Client: The target is an N-acetylmuramoyl-L-alanine amidase from Bacillaceae, possibly a single domain of it: MIPDAQASKVTYGKANTRKFIVVHETDNTRSGADADAHARLQYNGNSRSASWHYTVDDKEAVQSFKHAWRCWAAGNNTGNNEGIQIEVCFNSDGNYQKAMQNAAELVAKIMKDENIPIQNVVQHNHFSGKNCPRNMREGKISWSKFITMVKNASGNAQQQK
My starting nanobody is: QVQLQESGGGLVQPGGSLRLSCAASGDFSSVDRVGWYRQAPGHQRELVAVKDSGGGAGYTESVKGRFTISRDNARKMVYLQMNSLKPEDTAVYYCNALIYGDGGSIFSGPVYWGQGTQVTVSS
Where does it sit?

Consultant: All structures and binding effects here are computed, not measured. Numbering runs sequentially along each chain, without an antibody scheme. The nanobody's CDR3 reaches target T26, R48, A50, W52 and E87, while CDR2 lies against target W72 and G75. Binder R33 and Y37 hydrogen-bond to target S49, and binder D32 forms a salt bridge with target K130.

Client: What about G103D/F107Y? G103 grazes target D27 and R134, and F107 rests against target T26, H38, W52 and E87.

Consultant: This mutant is predicted to weaken binding, and has no reliable pose. The added hydroxyl may crowd the pocket, or aspartate may repel target D27.

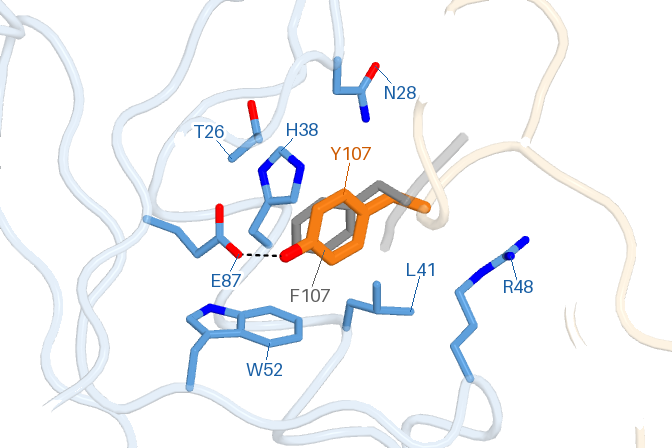
Close-up of F107Y near target T26, H38, W52 and E87, with the old side chain gray, the new one orange and target residues blue. Dashes in these pictures mark polar contacts in a single prediction; the text follows the consensus of the predictions, so the two can differ.

Client: And G58E/N96R/I99V? These brush target Y12 and W72, S47 and S49, and R48, respectively.

Consultant: It ranks lower, with uncertain placement. Arginine near target R48 could be unfavorable, but such light contacts explain little.

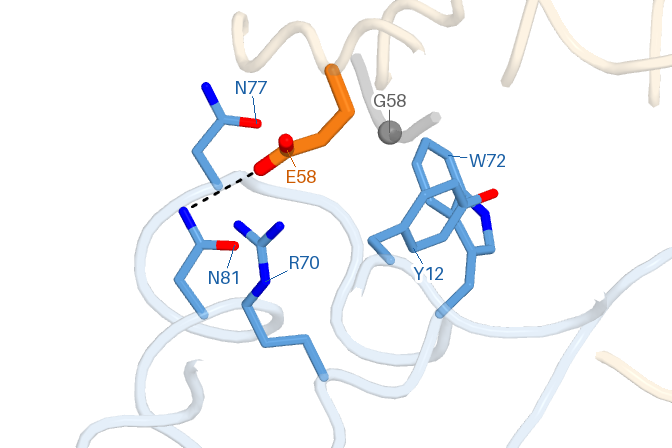
G58E with target Y12, R70 and W72.

Client: In G56I/I106E, G56 just reaches target N77. I106 contacts target A50 and W52, and its backbone hydrogen-bonds to target R48.

Consultant: The pair is expected to hurt, and no dependable pose emerges. Glutamate probably suits that nonpolar patch poorly, especially near target E87.

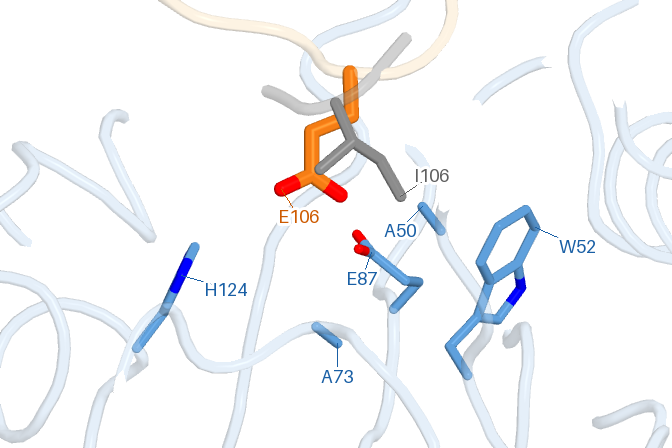
I106E with target A50, W52 and E87.

Client: D32R/R33A changes the salt bridge partner of target K130 and the arginine that hydrogen-bonds to the backbone of target S49 and W72.

Consultant: Binding is predicted to weaken, with the pose unresolved. Alanine cannot make those side-chain bonds, and R32 might repel the target lysine.

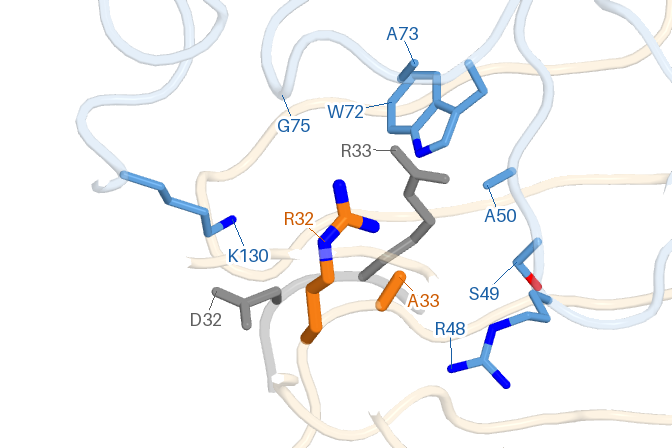
D32R/R33A with target S49, W72 and K130.

Client: How does G56E/G58T fare? The glycines skim target N77, and Y12 and W72, respectively.

Consultant: It ranks about level with the start, which I keep. E56 hydrogen-bonds to target N77 and T58 meets target Y12, but binder L98 loses target R48. Added contacts need not bring a net gain.

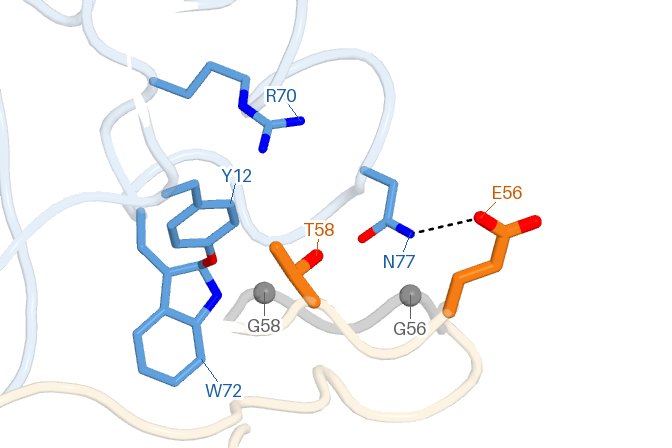
G56E/G58T with target Y12, W72 and N77.

Client: F107R/G109D replaces the ring beside target W52 and a glycine whose backbone bonds to target R48.

Consultant: It ranks far lower and lacks a credible pose. Burying arginine is probably costly, and aspartate may disturb a backbone shape that needs glycine.

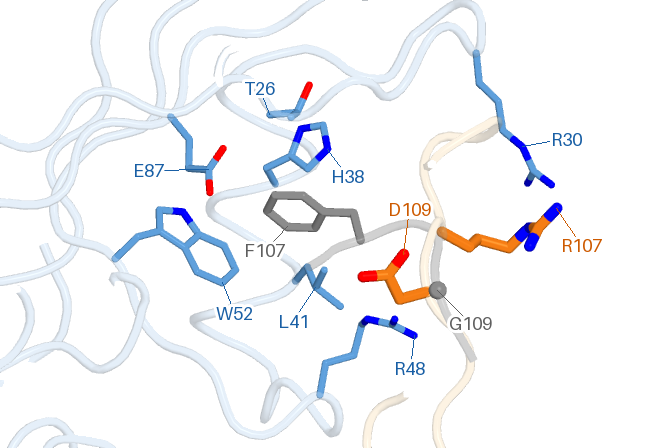
F107R/G109D, laid onto the earlier design's pose, with target R48, W52 and E87.

Client: What of D32G/G54R/Y100L? D32 and Y100 both engage target K130, while G54 grazes target G75.

Consultant: I expect it to hurt, though the geometry is unclear. Changing both partners of that lysine while adding a positive charge may be responsible.

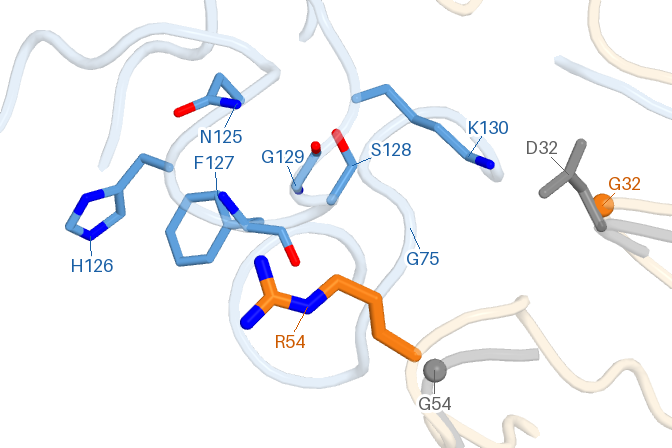
D32G/G54R with target G75 and K130.

Client: D52M/F107L alters the pocket phenylalanine and an aspartate that hydrogen-bonds to target W72 and N80.

Consultant: This is predicted to strengthen binding and becomes the best design so far. M52 lies against target G75 and N76, and L107 keeps target T26, W52 and E87 but leaves H38. Methionine may be cheaper to bury than aspartate, and leucine may fit more easily, but neither is tested alone.

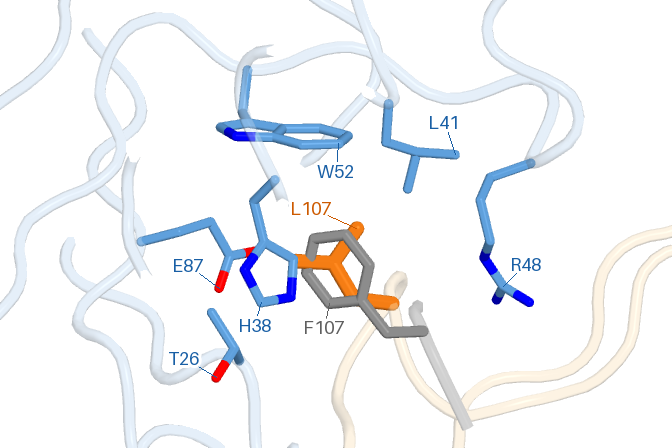
F107L with target T26, H38, W52 and E87.

Client: On that background, A57G/Y59I/I106F? A57 and Y59 only brush target N77 and Y12, respectively, and I106 now contacts target A50 and A73.

Consultant: It ranks higher, so all three carry forward. F106 adds target W52 and keeps its backbone bond to target R48, plausibly filling the space better. Binder G56 gains a backbone bond to target G75, although binder D32 loses its salt bridge. The credit belongs to the set.

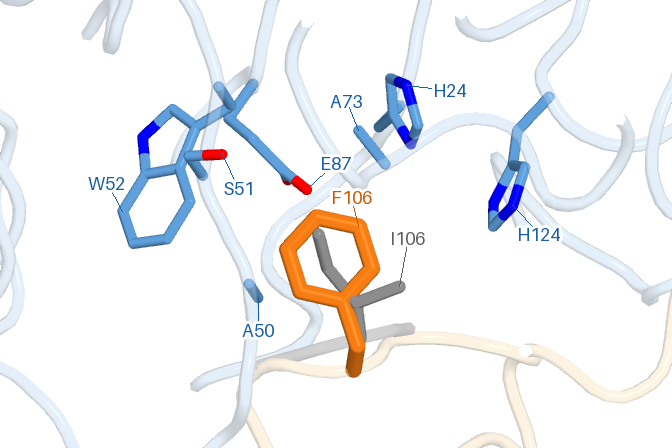
I106F with target A50, W52 and A73.

Client: Consider V50I/F106M/V111A. V50 touches target S49 and W72, F106 sits by target W52, and V111 leans on target R48.

Consultant: It is expected to hurt badly. M106 keeps the same neighbors, but A111 hardly reaches target R48, and binder R33, Y37, L47 and I50 all lose contacts with target S49. That loosening may outweigh the restored D32 salt bridge.

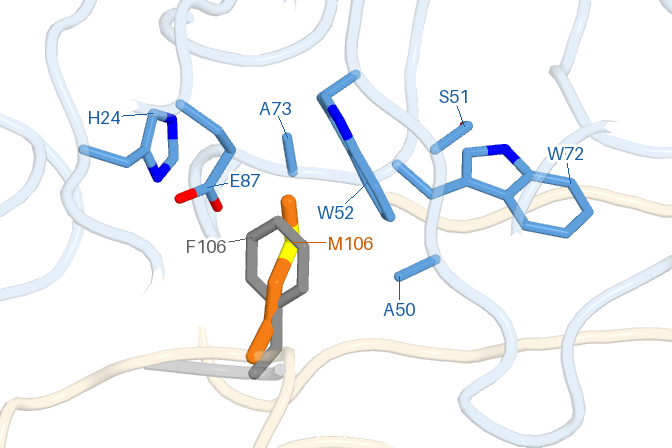
F106M with target A50, W52 and A73.

Client: L98Q/F106D/G109E changes three residues that all contact target R48.

Consultant: The prediction is much weaker binding, without a settled pose. Acids near an arginine look attractive, but these contacts rely on packing and backbone bonds, which extra charge probably cannot replace.

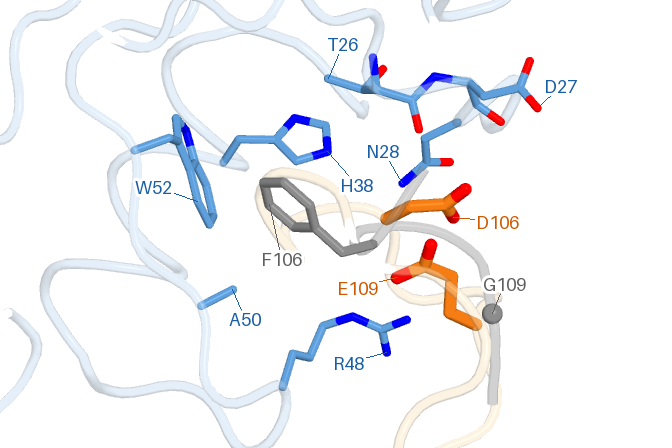
F106D/G109E, laid onto the earlier design's pose, with target R48, A50 and W52.

Client: And S30K/L98V? S30 has no lasting target contact, and L98 rests on target R48.

Consultant: This is expected to help and is now the best design so far. V98 keeps target R48, while K30 still has no steady partner. Binder D32 regains its salt bridge to target K130, and binder S53 hydrogen-bonds to that lysine too, so the benefit may be indirect.

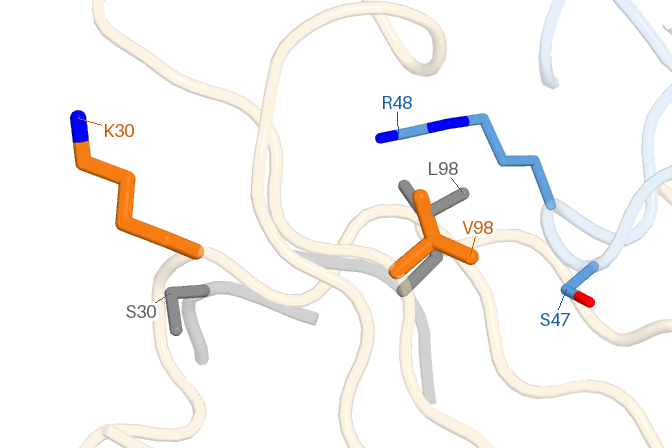
S30K/L98V with target S47 and R48.

Client: What does G56H/N96H do? G56 bonds backbone to backbone with target G75, and N96 now hydrogen-bonds to target S47 and S49.

Consultant: The mutant ranks far lower. H96 preserves those bonds, but H56 trades its backbone bond for contact with target N76, and binder M52, S53 and T60 each lose a contact. CDR2 may be displaced, although glutamate at 56 is tolerated in an earlier pairing.

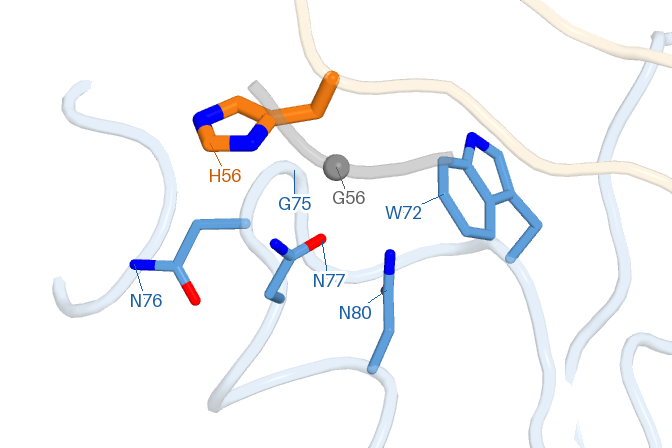
G56H with target G75, N76 and N77.

Client: Take R33K/F106P. R33 bonds to the backbone of target S49 and W72, and F106 now nestles among target H24, A50, W52, A73 and H124.

Consultant: It is predicted to weaken binding greatly. K33 bonds to target R48 and S49, losing W72. Proline only grazes the pocket, and with no amide hydrogen it cannot donate a backbone bond, which likely explains losing the link to target R48.

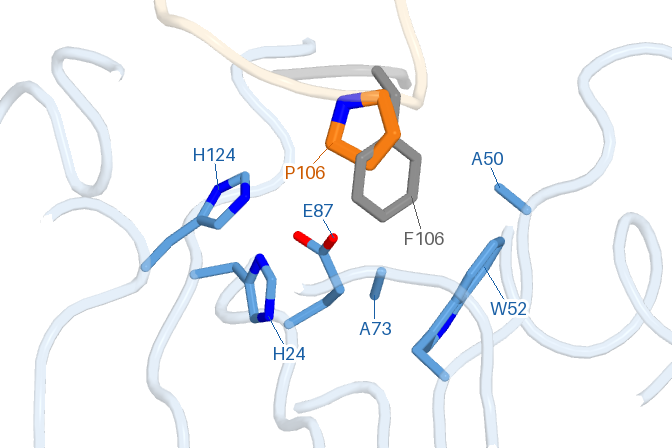
F106P with target H24, A50, W52 and H124.

Client: In M52D/N96L/S105D, M52 covers target W72, A73 and G75, N96 bonds to target S47 and S49, and S105 bonds to the backbone of target T26.

Consultant: It ranks much lower. D52 bonds to target N80 but packs less, and L96 loses its hydrogen bonds. D105 bonds to target H24 and H124, yet sits near target E87, where repulsion may offset that gain.

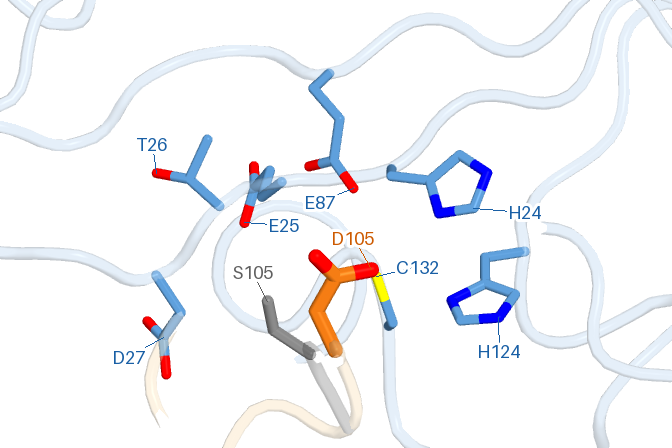
S105D with target H24, T26, E87 and H124.

Client: How about I59Y/V98A/S108G? I59 skims target Y12 and W72, V98 meets target R48, and S108 meets target D27.

Consultant: It should hurt considerably, by prediction, and its placement is unreliable. Alanine may be too small to support target R48, and glycine may loosen CDR3.

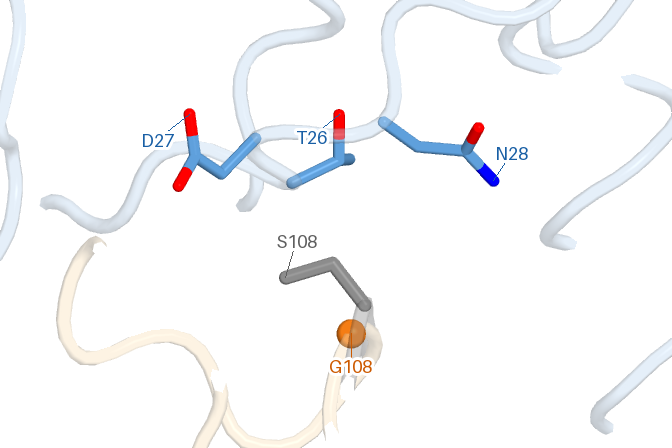
S108G with target T26, D27 and N28.

Client: N96Q/V98Q/Y100Q replaces the partners of target S47 and S49, R48, and K130, respectively.

Consultant: That ranks far lower, with no convincing pose. Glutamine may be too long for the bonds at 96 and too polar for the packing at 98.

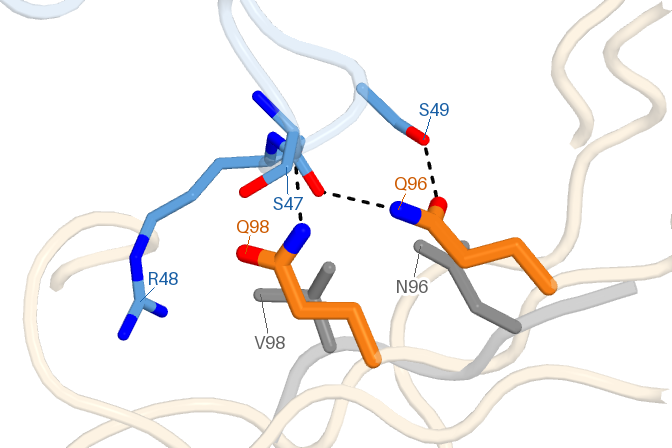
N96Q/V98Q with target S47, R48 and S49.

Client: And Y100E/D102E/L107F? Y100 lies on target K130, the D102 backbone bonds to target N131, and L107 touches target T26, W52 and E87.

Consultant: Predicted binding weakens. E100 still touches target K130, E102 forms a salt bridge with target R134, and F107 adds target H38 and L41. However, binder S53 and N96 lose bonds to target K130 and S49, perhaps because the larger ring shifts the fit.

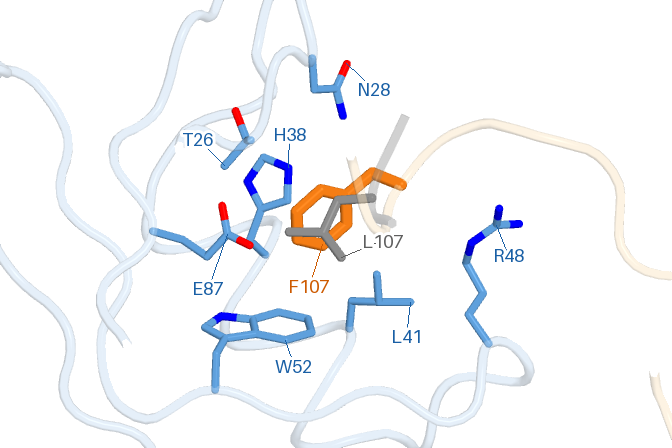
L107F with target T26, H38, L41 and W52.

Client: Which design is best overall?

Consultant: The one carrying S30K/D52M/A57G/Y59I/L98V/I106F/F107L, which ranks far above the start and has a confidently predicted interface: QVQLQESGGGLVQPGGSLRLSCAASGDFSKVDRVGWYRQAPGHQRELVAVKMSGGGGGITESVKGRFTISRDNARKMVYLQMNSLKPEDTAVYYCNAVIYGDGGSFLSGPVYWGQGTQVTVSS

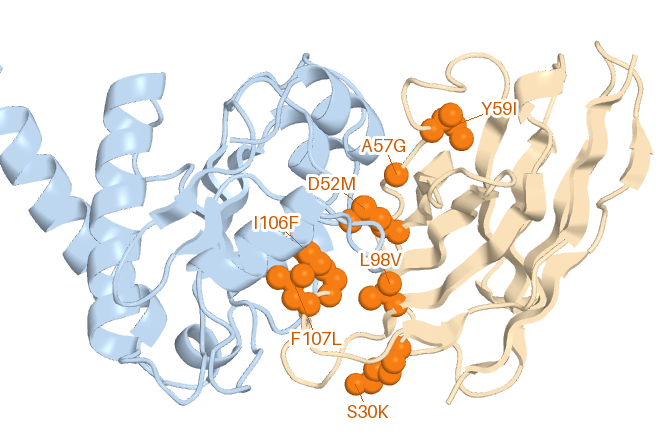
The final complex, target pale blue and binder pale orange, with side chains that differ from the start as orange spheres.

Client: So what does this target want?

Consultant: Every mutant combines substitutions, so individual preferences are inferences. The predictions favor hydrophobic residues at binder 106 and 107 around target W52, with phenylalanine then leucine the best pair seen. They favor methionine at 52 against target W72 to G75, and valines at 98 and 111 against target R48. Glycines at 56 and 109 supply backbone bonds.

Polar recognition centers on binder R33, Y37 and N96 around target S49, and binder D32 and S53 at target K130, where Y100 also packs. The predictions argue against charge at 106, 107 or 109, proline at 106, glutamine or alanine at 98, acid at 105 near target E87, and replacing R33 or N96.